Designing a minibinder against a bacterial anti-anti-sigma factor

The starting design was a 91-residue helical minibinder that laid its first and third helices against the target, a bacterial anti-anti-sigma factor. All structures and binding effects described here were inferred by computation, not observed.

Target sequence: MSSITGKSIRDGIVIISTEGYFNKDLGEALKAVTDEEIKNGHKNFLINLENSKIVNSIGASILIEIIEDLQSMDGSLNFCNLAPIIAKTFKIMGLTKYCETFENEDAAIAKLA

Starting binder sequence: PPGLTPAEREQHRKNALYLPVLTVLMPVYIEDAGKRVAGNGRLKARHDELAREINALMPRAVAAFRRADSRRFMRILNQIEDKGYEIPTLN

Here is the predicted structure of the unmutated complex.
């Protein structure tokens, strides 16, 4: 079972945590949450993947869509706590050209804020 | 390929991003998982069955991509990736 497990805001960055297989369903759930927060005036996001150890191509493609949407409004989508396989998938699909990945939330906030 | 709608052309471009995940990364996932279950007869049998199914589907996905048959490519991509992530111990 995959789901959004948490949402918080630190230093103007919306932090969203997920769990489970990062597939089409989880990607769509994340897009719904980011779209809602964009309507609330937020544009800088950090996704904590600590509890999502695998991602498929469709899930990653939705992440690309969210990255593109946010970049069009001078915002950002970045990631932390990536399992090695997810990091490889992101690199092969080209996400790393448009986002940063961090060891953990604290490292991400220290750099992004 | 001639005759694609704008939506079909866009999906074909996205499929080019998916292709190396199938052809480069999936074989690595399968090999690594196979080593982790080599000492467990039940898990190895399930792993080998899934690997065989994926290997049978892979050429069909590549062929669909080469024809720009994006609907078929996506269907086969979903099948391959669901089977790959059913392999025990991928996490």
């Amino acid at each position: 079972m995959s789901s959004i497990t948490g949402k918080s805001i630190r230093d103007g960055i919306v932090i969203i945590s997920t769990e489970g297989y990062f597939n089409k369903d989880l990607g769509e759930a994340l897009k719904a949450v980011t779209d809602e927060e964009i309507k609330n005036g937020h544009k800088n996001f950090l996704i904590n993947l600590e509890n999502s150890k695998i991602v498929n191509s469709i899930g990653a493609s939705i992440l690309i869509e969210i990255i593109e949407d946010l970049q069009s409004m001078d915002g950002s989508l970045n990631f932390c706590n990536l399992a090695p396989i997810i990091a490889k998938t992101f690199k092969i699909m080209g996400l790393t050209k448009y986002c940063e990945t961090f060891e953990n939330e604290d490292a991400a906030i220290a750099k992004l804020a | 390929p001639p005759g694609l709608t704008p939506a079909e052309r866009e999906q074909h471009r996205k499929n080019a991003l998916y292709l190396p995940v199938l052809t480069v990364l999936m074989p690595v996932y399968i090999e690594d998982a196979g080593k982790r279950v080599a000492g467990n007869g039940r898990l190895k049998a399930r792993h080998d069955e899934l690997a065989r199914e994926i290997n049978a589907l892979m050429p069909r996905a590549v062929a669909a991509f080469r024809r720009a048959d994006s609907r078929r490519f996506m269907r086969i991509l979903n099948q391959i990736e669901d089977k790959g992530y059913e392999i025990p111990t991928l996490n």

On the binder's first helix, Tyr18, Pro20, Val21, Leu25 and Tyr29 covered a largely hydrophobic target surface that included Ile85, Thr89, Ile92 and Met93, while binder Lys14 formed a salt bridge with target Glu65. On the third helix, Met74, Leu77, Glu81 and Tyr85 met target Tyr21 and the stretch from Ile54 to Ile58, where a loop runs into a helix.

Assuming the binder acquired glutamate in place of Tyr18, the complex was predicted to be much less stable. The tyrosine had rested against target Ser57, Ser61 and Met93 and hydrogen-bonded to Ser61. The variant had no reliable pose, plausibly because a charged group was a poor substitute for a broad ring beside methionine.

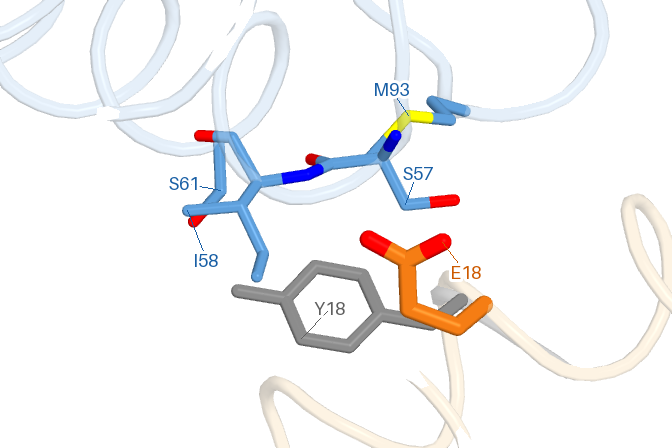
Glutamate in place of binder Tyr18, overlaid on the earlier pose near target Ser57, Ser61 and Met93, with the old side chain gray, the new one orange and target residues blue. The close-ups each come from a single predicted structure, whose polar contacts are dashed; the discussion ignores those that don't recur across predictions.

With arginine in place of Leu17 and serine in place of Glu81, predicted binding was greatly reduced. Leu17, on the first helix, had only grazed target Ile64 and Met93, whereas Glu81 had touched Asn56 and hydrogen-bonded to both the backbone and side chain of Ser57. No convincing pose emerged, and either substitution could have been responsible.

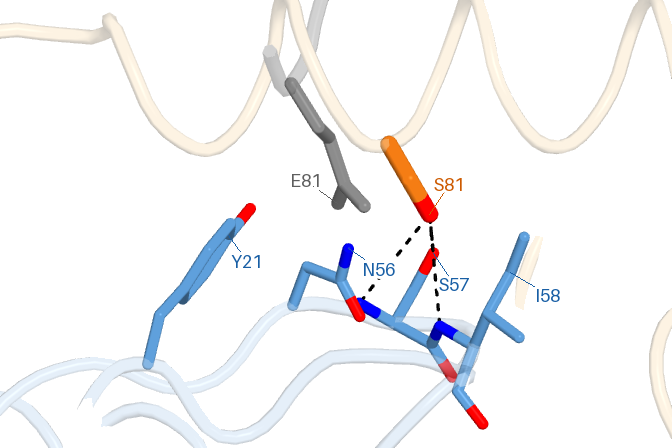
Serine in place of binder Glu81, near target Asn56, Ser57 and Ile58.

Given tryptophan in place of Val21, the binder was expected to bind less readily. The valine had sat against target Met93, and the variant could not be placed with confidence. The large indole ring may have found too little room.

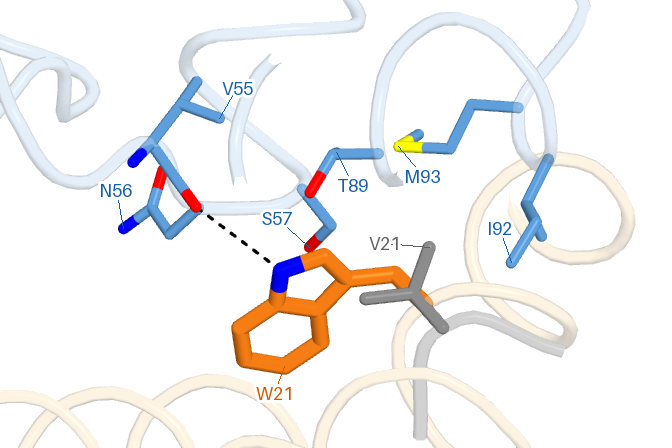
Tryptophan in place of binder Val21, near target Ser57, Ile92 and Met93.

Per the model, binding moved sharply upward with asparagine in place of Glu81. The asparagine kept contact with target Asn56 but gave up the hydrogen bonds to Ser57, and the pose shifted. Binder Leu17 now lay against target Ser61 and Ile64, while binder Tyr18 left Ser57 and Met93, lost its hydrogen bond to Ser61 and reached Ile58. The shorter side chain may have let the whole binder settle more favorably. This variant became the best design so far.

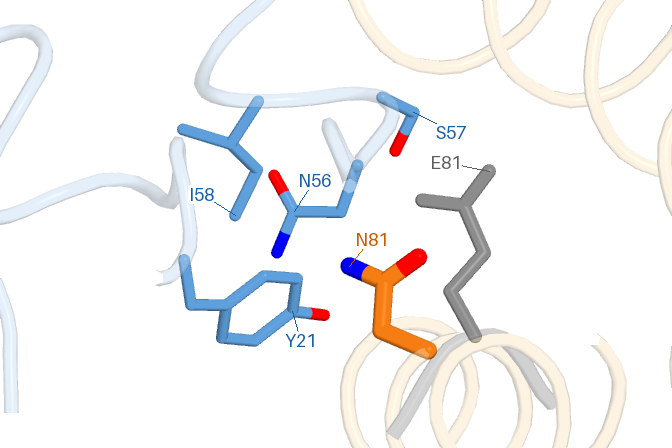
Asparagine in place of binder Glu81, near target Asn56, Ser57 and Ile58.

When glutamate was introduced in place of Leu25, binding was predicted to weaken greatly. In the shifted pose, this leucine lay against target Val55, Asn56, Ser57 and Thr89. The variant had no dependable pose, probably because a carboxylate so central to the interface would shed water without finding a compensating charge.

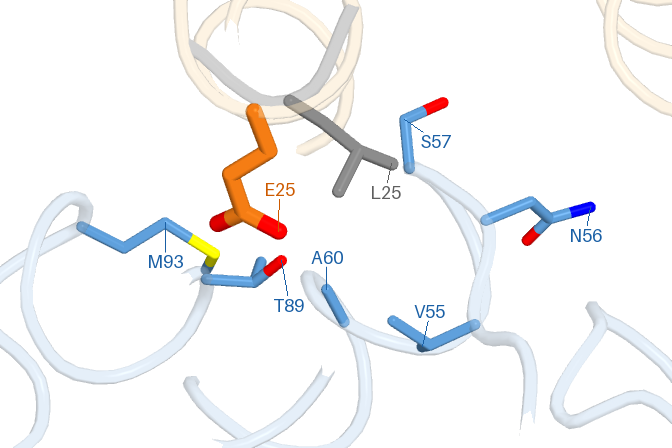
Glutamate in place of binder Leu25, overlaid on the earlier pose near target Val55, Asn56, Ser57 and Thr89.

Carrying valine in place of Tyr18, the modelled complex appeared far less stable than the best design so far. The ring had contacted target Ile58 and Ser61; the valine met Ser57, Ala60 and Ser61 in an altered pose. Binder Leu22 and Val24 lost their respective contacts with target Ser57 and Met93, and binder Glu10 came close to the like-charged target Glu68. Together with the glutamate result, this suggested that position 18 needed a large ring, and that being nonpolar was not enough.

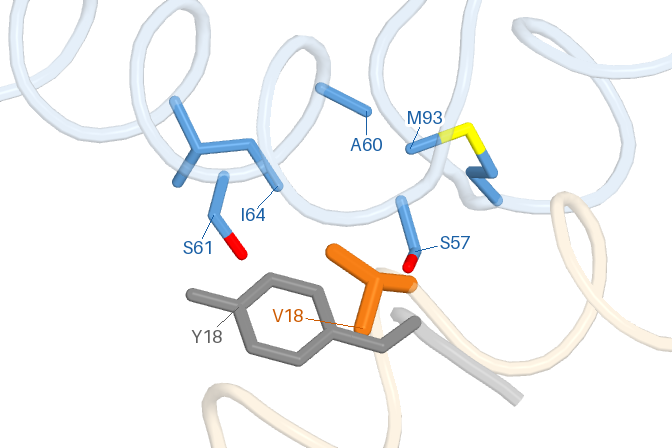
Valine in place of binder Tyr18, with the old binder overlaid on the new pose near target Ser57, Ala60 and Ser61.

Assuming the binder took arginine in place of Lys44 and aspartate in place of Asn81, the complex was predicted to be more stable. Position 44, on the second helix, made no lasting target contact with either residue. Asp81 stayed against target Asn56 and added hydrogen bonds to the backbone and side chain of Ser57. Carboxylates suit the exposed backbone amides at the start of a helix, which is where Ser57 sits, although this pair alone could not assign the credit. Both substitutions were carried forward.

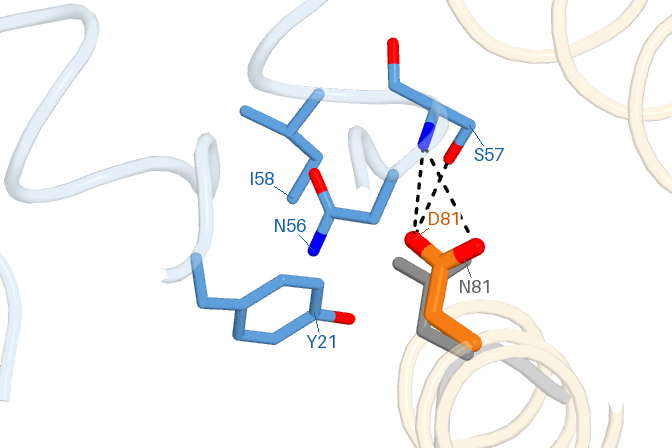
Aspartate in place of binder Asn81, near target Asn56, Ser57 and Ile58.

With isoleucine in place of Pro88, computed binding was enhanced. The proline, late in the third helix, had touched target Ile54. The isoleucine reached both Ile54 and target Ile85, and binder Asp81 packed more closely on Ser57. A branched hydrocarbon probably covered the two isoleucines better, and removing proline may also have steadied the helix. This became the best design so far.

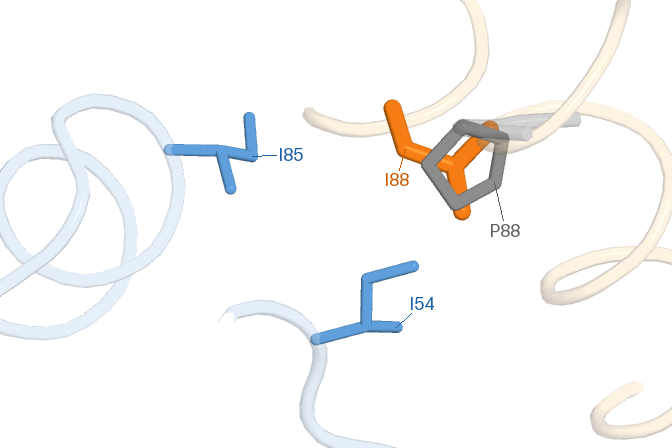
Isoleucine in place of binder Pro88, near target Ile54 and Ile85.

Given asparagine in place of Asp81, the binder was expected to bind less readily. The amide kept contact with target Asn56 and a hydrogen bond to the Ser57 side chain, but lost the bond to its backbone. Because binder Arg44 remained, this variant isolated the aspartate's advantage. Glutamate had made the same hydrogen bonds yet fared worse than asparagine, so the site seemed to favor short reach as well as a carboxylate.

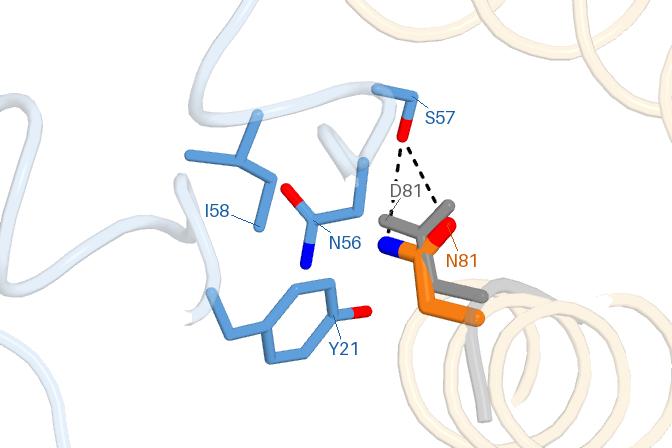
Asparagine in place of binder Asp81, near target Asn56, Ser57 and Ile58.

In the model, binding moved steeply downward with tyrosine in place of Val21. The valine had contacted target Ser57, Ser61 and Met93, and the tyrosine kept only Ser57 and Met93. Binder Tyr18 left target Ile58 and resumed its contacts from the starting design, while binder Leu17 lost target Glu65 and binder Leu22 lost Ser57. As with tryptophan, a ring here seemed too bulky for the helix to sit well.

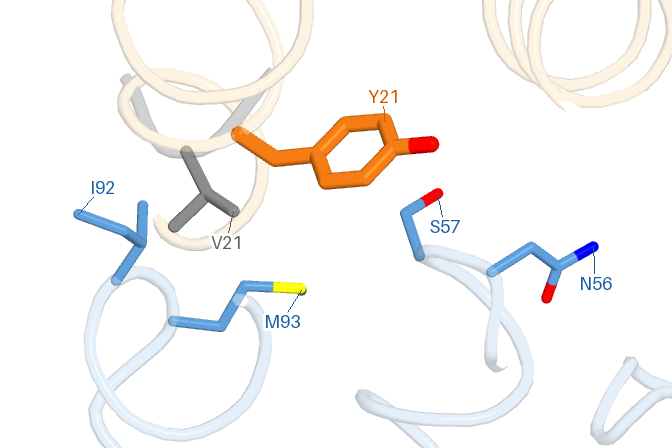
Tyrosine in place of binder Val21, with the old binder overlaid on the new pose near target Ser57, Ile92 and Met93.

When glutamate was introduced in place of Leu77 along with glutamine in place of Ile88, binding was predicted to weaken. Glu77 kept the leucine's contact with target Ile58 and added a hydrogen bond to Ser57. Gln88 only brushed target Ile54 and Ile85, and binder Leu25 lost target Val55. The new bond apparently did not repay the loss of hydrophobic packing, but the two substitutions could not be judged separately.

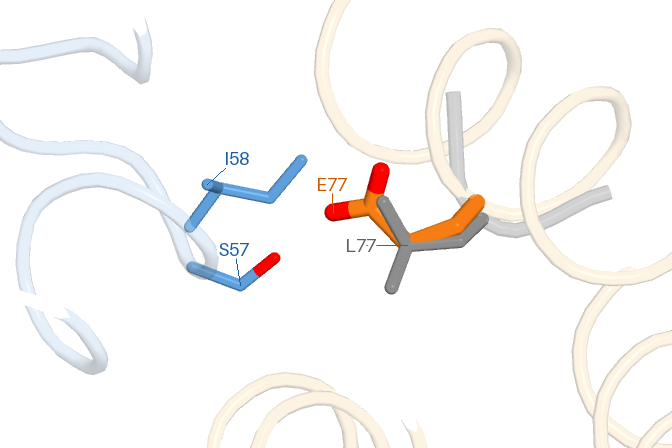
Glutamate in place of binder Leu77, near target Ser57 and Ile58.

Carrying phenylalanine in place of Leu22, the modelled complex appeared less stable than the best design so far. The leucine had rested on target Ser57, which the ring scarcely reached. Binder Asp81 gained a hydrogen bond to the backbone of target Ile58, but binder Tyr18, Val28 and Ile88 lost target Ile58, Ile92 and Ile85, respectively. The rigid ring may have disturbed the packing around it.

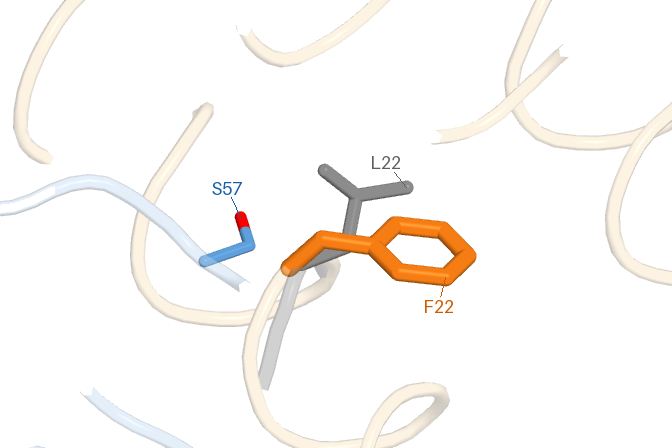
Phenylalanine in place of binder Leu22, near target Ser57.

Assuming the binder acquired alanine in place of Val28, the complex was predicted to be much less stable. The valine had lain against target Lys88 and Ile92; the alanine met Ile85 instead as the pose moved. Binder Pro20 gained target Ile92 and Met93, but binder Leu17 lost Ser61 and Glu65, and binder Tyr18 lost Ile58. Valine's extra bulk probably helped hold the first helix in register.

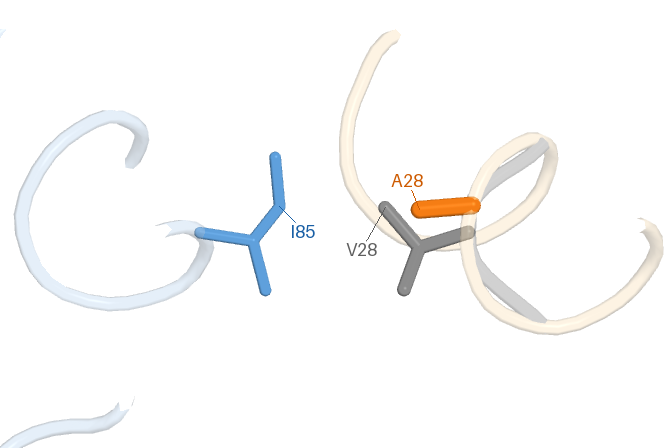
Alanine in place of binder Val28, with the old binder overlaid on the new pose near target Ile85.

With threonine in place of Asp81, predicted binding was greatly reduced. No trustworthy pose remained in which to look for the aspartate's contacts with target Asn56 and Ser57. Threonine is short and polar, but its lone hydroxyl and branched shape presumably could not meet Ser57 as aspartate or asparagine had.

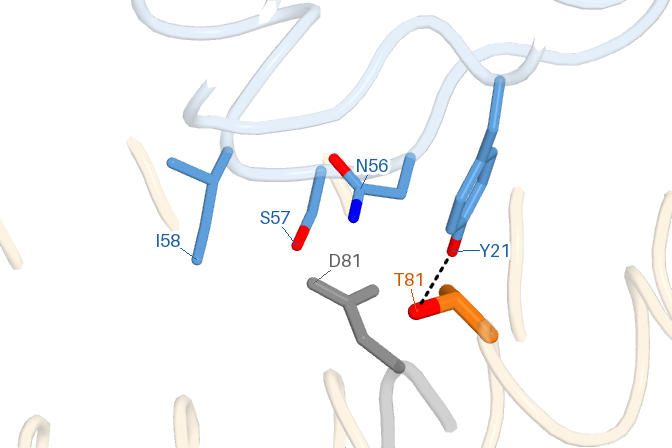
Threonine in place of binder Asp81, near target Asn56, Ser57 and Ile58.

Given alanine in place of Val24 and phenylalanine in place of Leu77, the binder was expected to bind far less readily. Val24 had covered target Ile92 and Met93, which alanine hardly touched. Phe77 kept target Ile58 and added Ser57, while binder Asp81 gained a hydrogen bond to Asn56 and binder Leu25 lost Val55. Uncovering the hydrophobic patch was a plausible cause, though crowding by the ring could not be excluded.

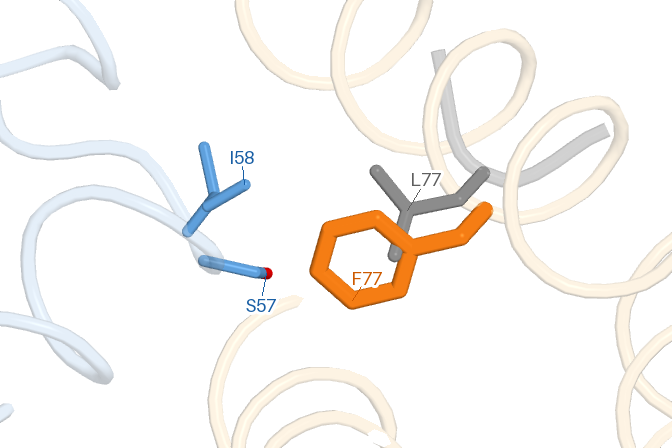
Phenylalanine in place of binder Leu77, near target Ser57 and Ile58.

Per the model, binding stayed about level with leucine in place of Tyr85. Both side chains lay against target Tyr21 and Ile54, suggesting that nonpolar bulk sufficed without the ring or hydroxyl. The best design so far kept its tyrosine.

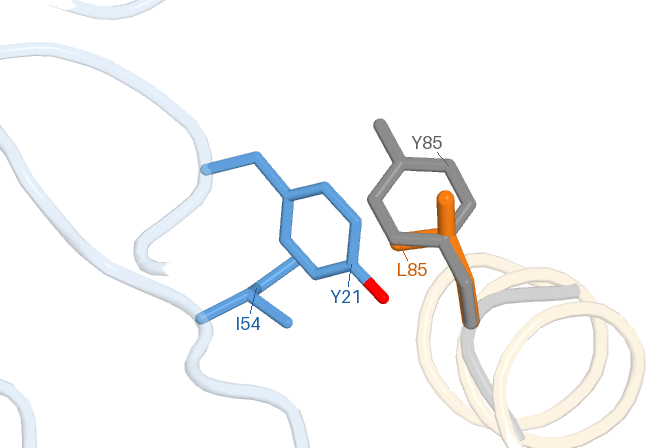
Leucine in place of binder Tyr85, near target Tyr21 and Ile54.

When lysine was introduced in place of Leu22, binding was predicted to weaken greatly. The leucine had contacted target Ser57, and the variant gave no credible pose. That modest contact hardly explained so large a loss; perhaps the position was too enclosed for a charge, just as it had seemed awkward for a ring.

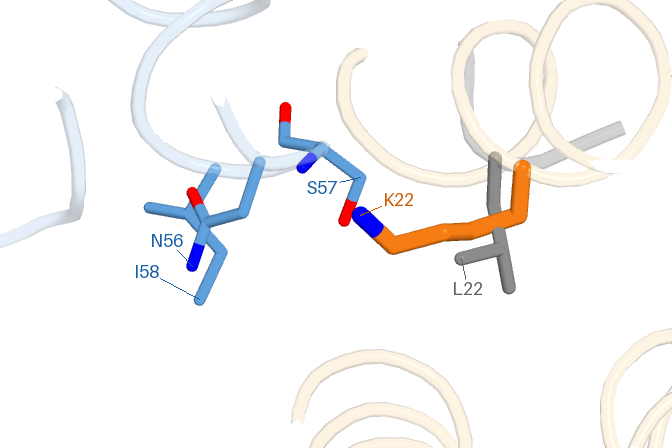
Lysine in place of binder Leu22, overlaid on the earlier pose near target Asn56, Ser57 and Ile58.

The best design overall carried arginine in place of Lys44, aspartate in place of Glu81 and isoleucine in place of Pro88. It was predicted to bind far better than the starting design, with a confidently modelled interface.

Final binder sequence: PPGLTPAEREQHRKNALYLPVLTVLMPVYIEDAGKRVAGNGRLRARHDELAREINALMPRAVAAFRRADSRRFMRILNQIDDKGYEIITLN

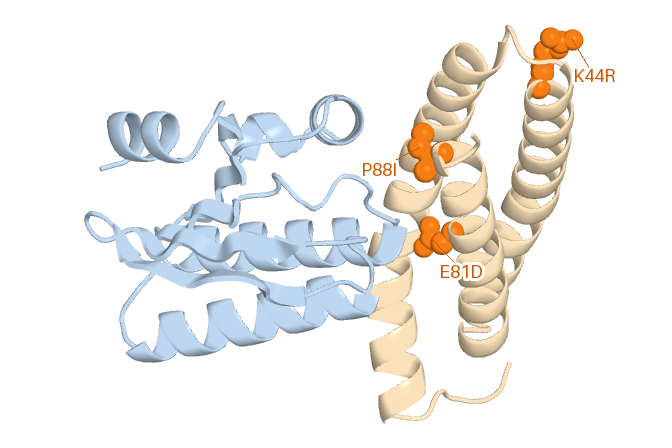
The final complex, with the target pale blue, the binder pale orange and side chains that differ from the start as orange spheres.

For this target, the predictions favored a closely fitted, mostly nonpolar face on the binder's first helix. Tyr18 supplied a large ring against target Ile58 and Ser61, Val21 a compact side chain against Ser57, Ser61 and Met93, and Leu22 and Leu25 aliphatic packing around Ser57. Binder Val28 supplied needed bulk against target Lys88 and Ile92. Binder Val24 and Leu77 also looked worth keeping, though each was changed only as part of a pair.

On the third helix, the predictions favored aspartate at binder position 81, hydrogen-bonded to target Ser57, with asparagine next best. They preferred isoleucine at position 88, bridging target Ile54 and Ile85, and accepted either tyrosine or leucine at position 85. They argued against charges at binder positions 18, 22 and 25, rings at 21 and 22, smaller side chains at 18 and 28, and glutamate or threonine at 81. Extra hydrogen bonds tended not to help predicted binding when the surrounding packing suffered.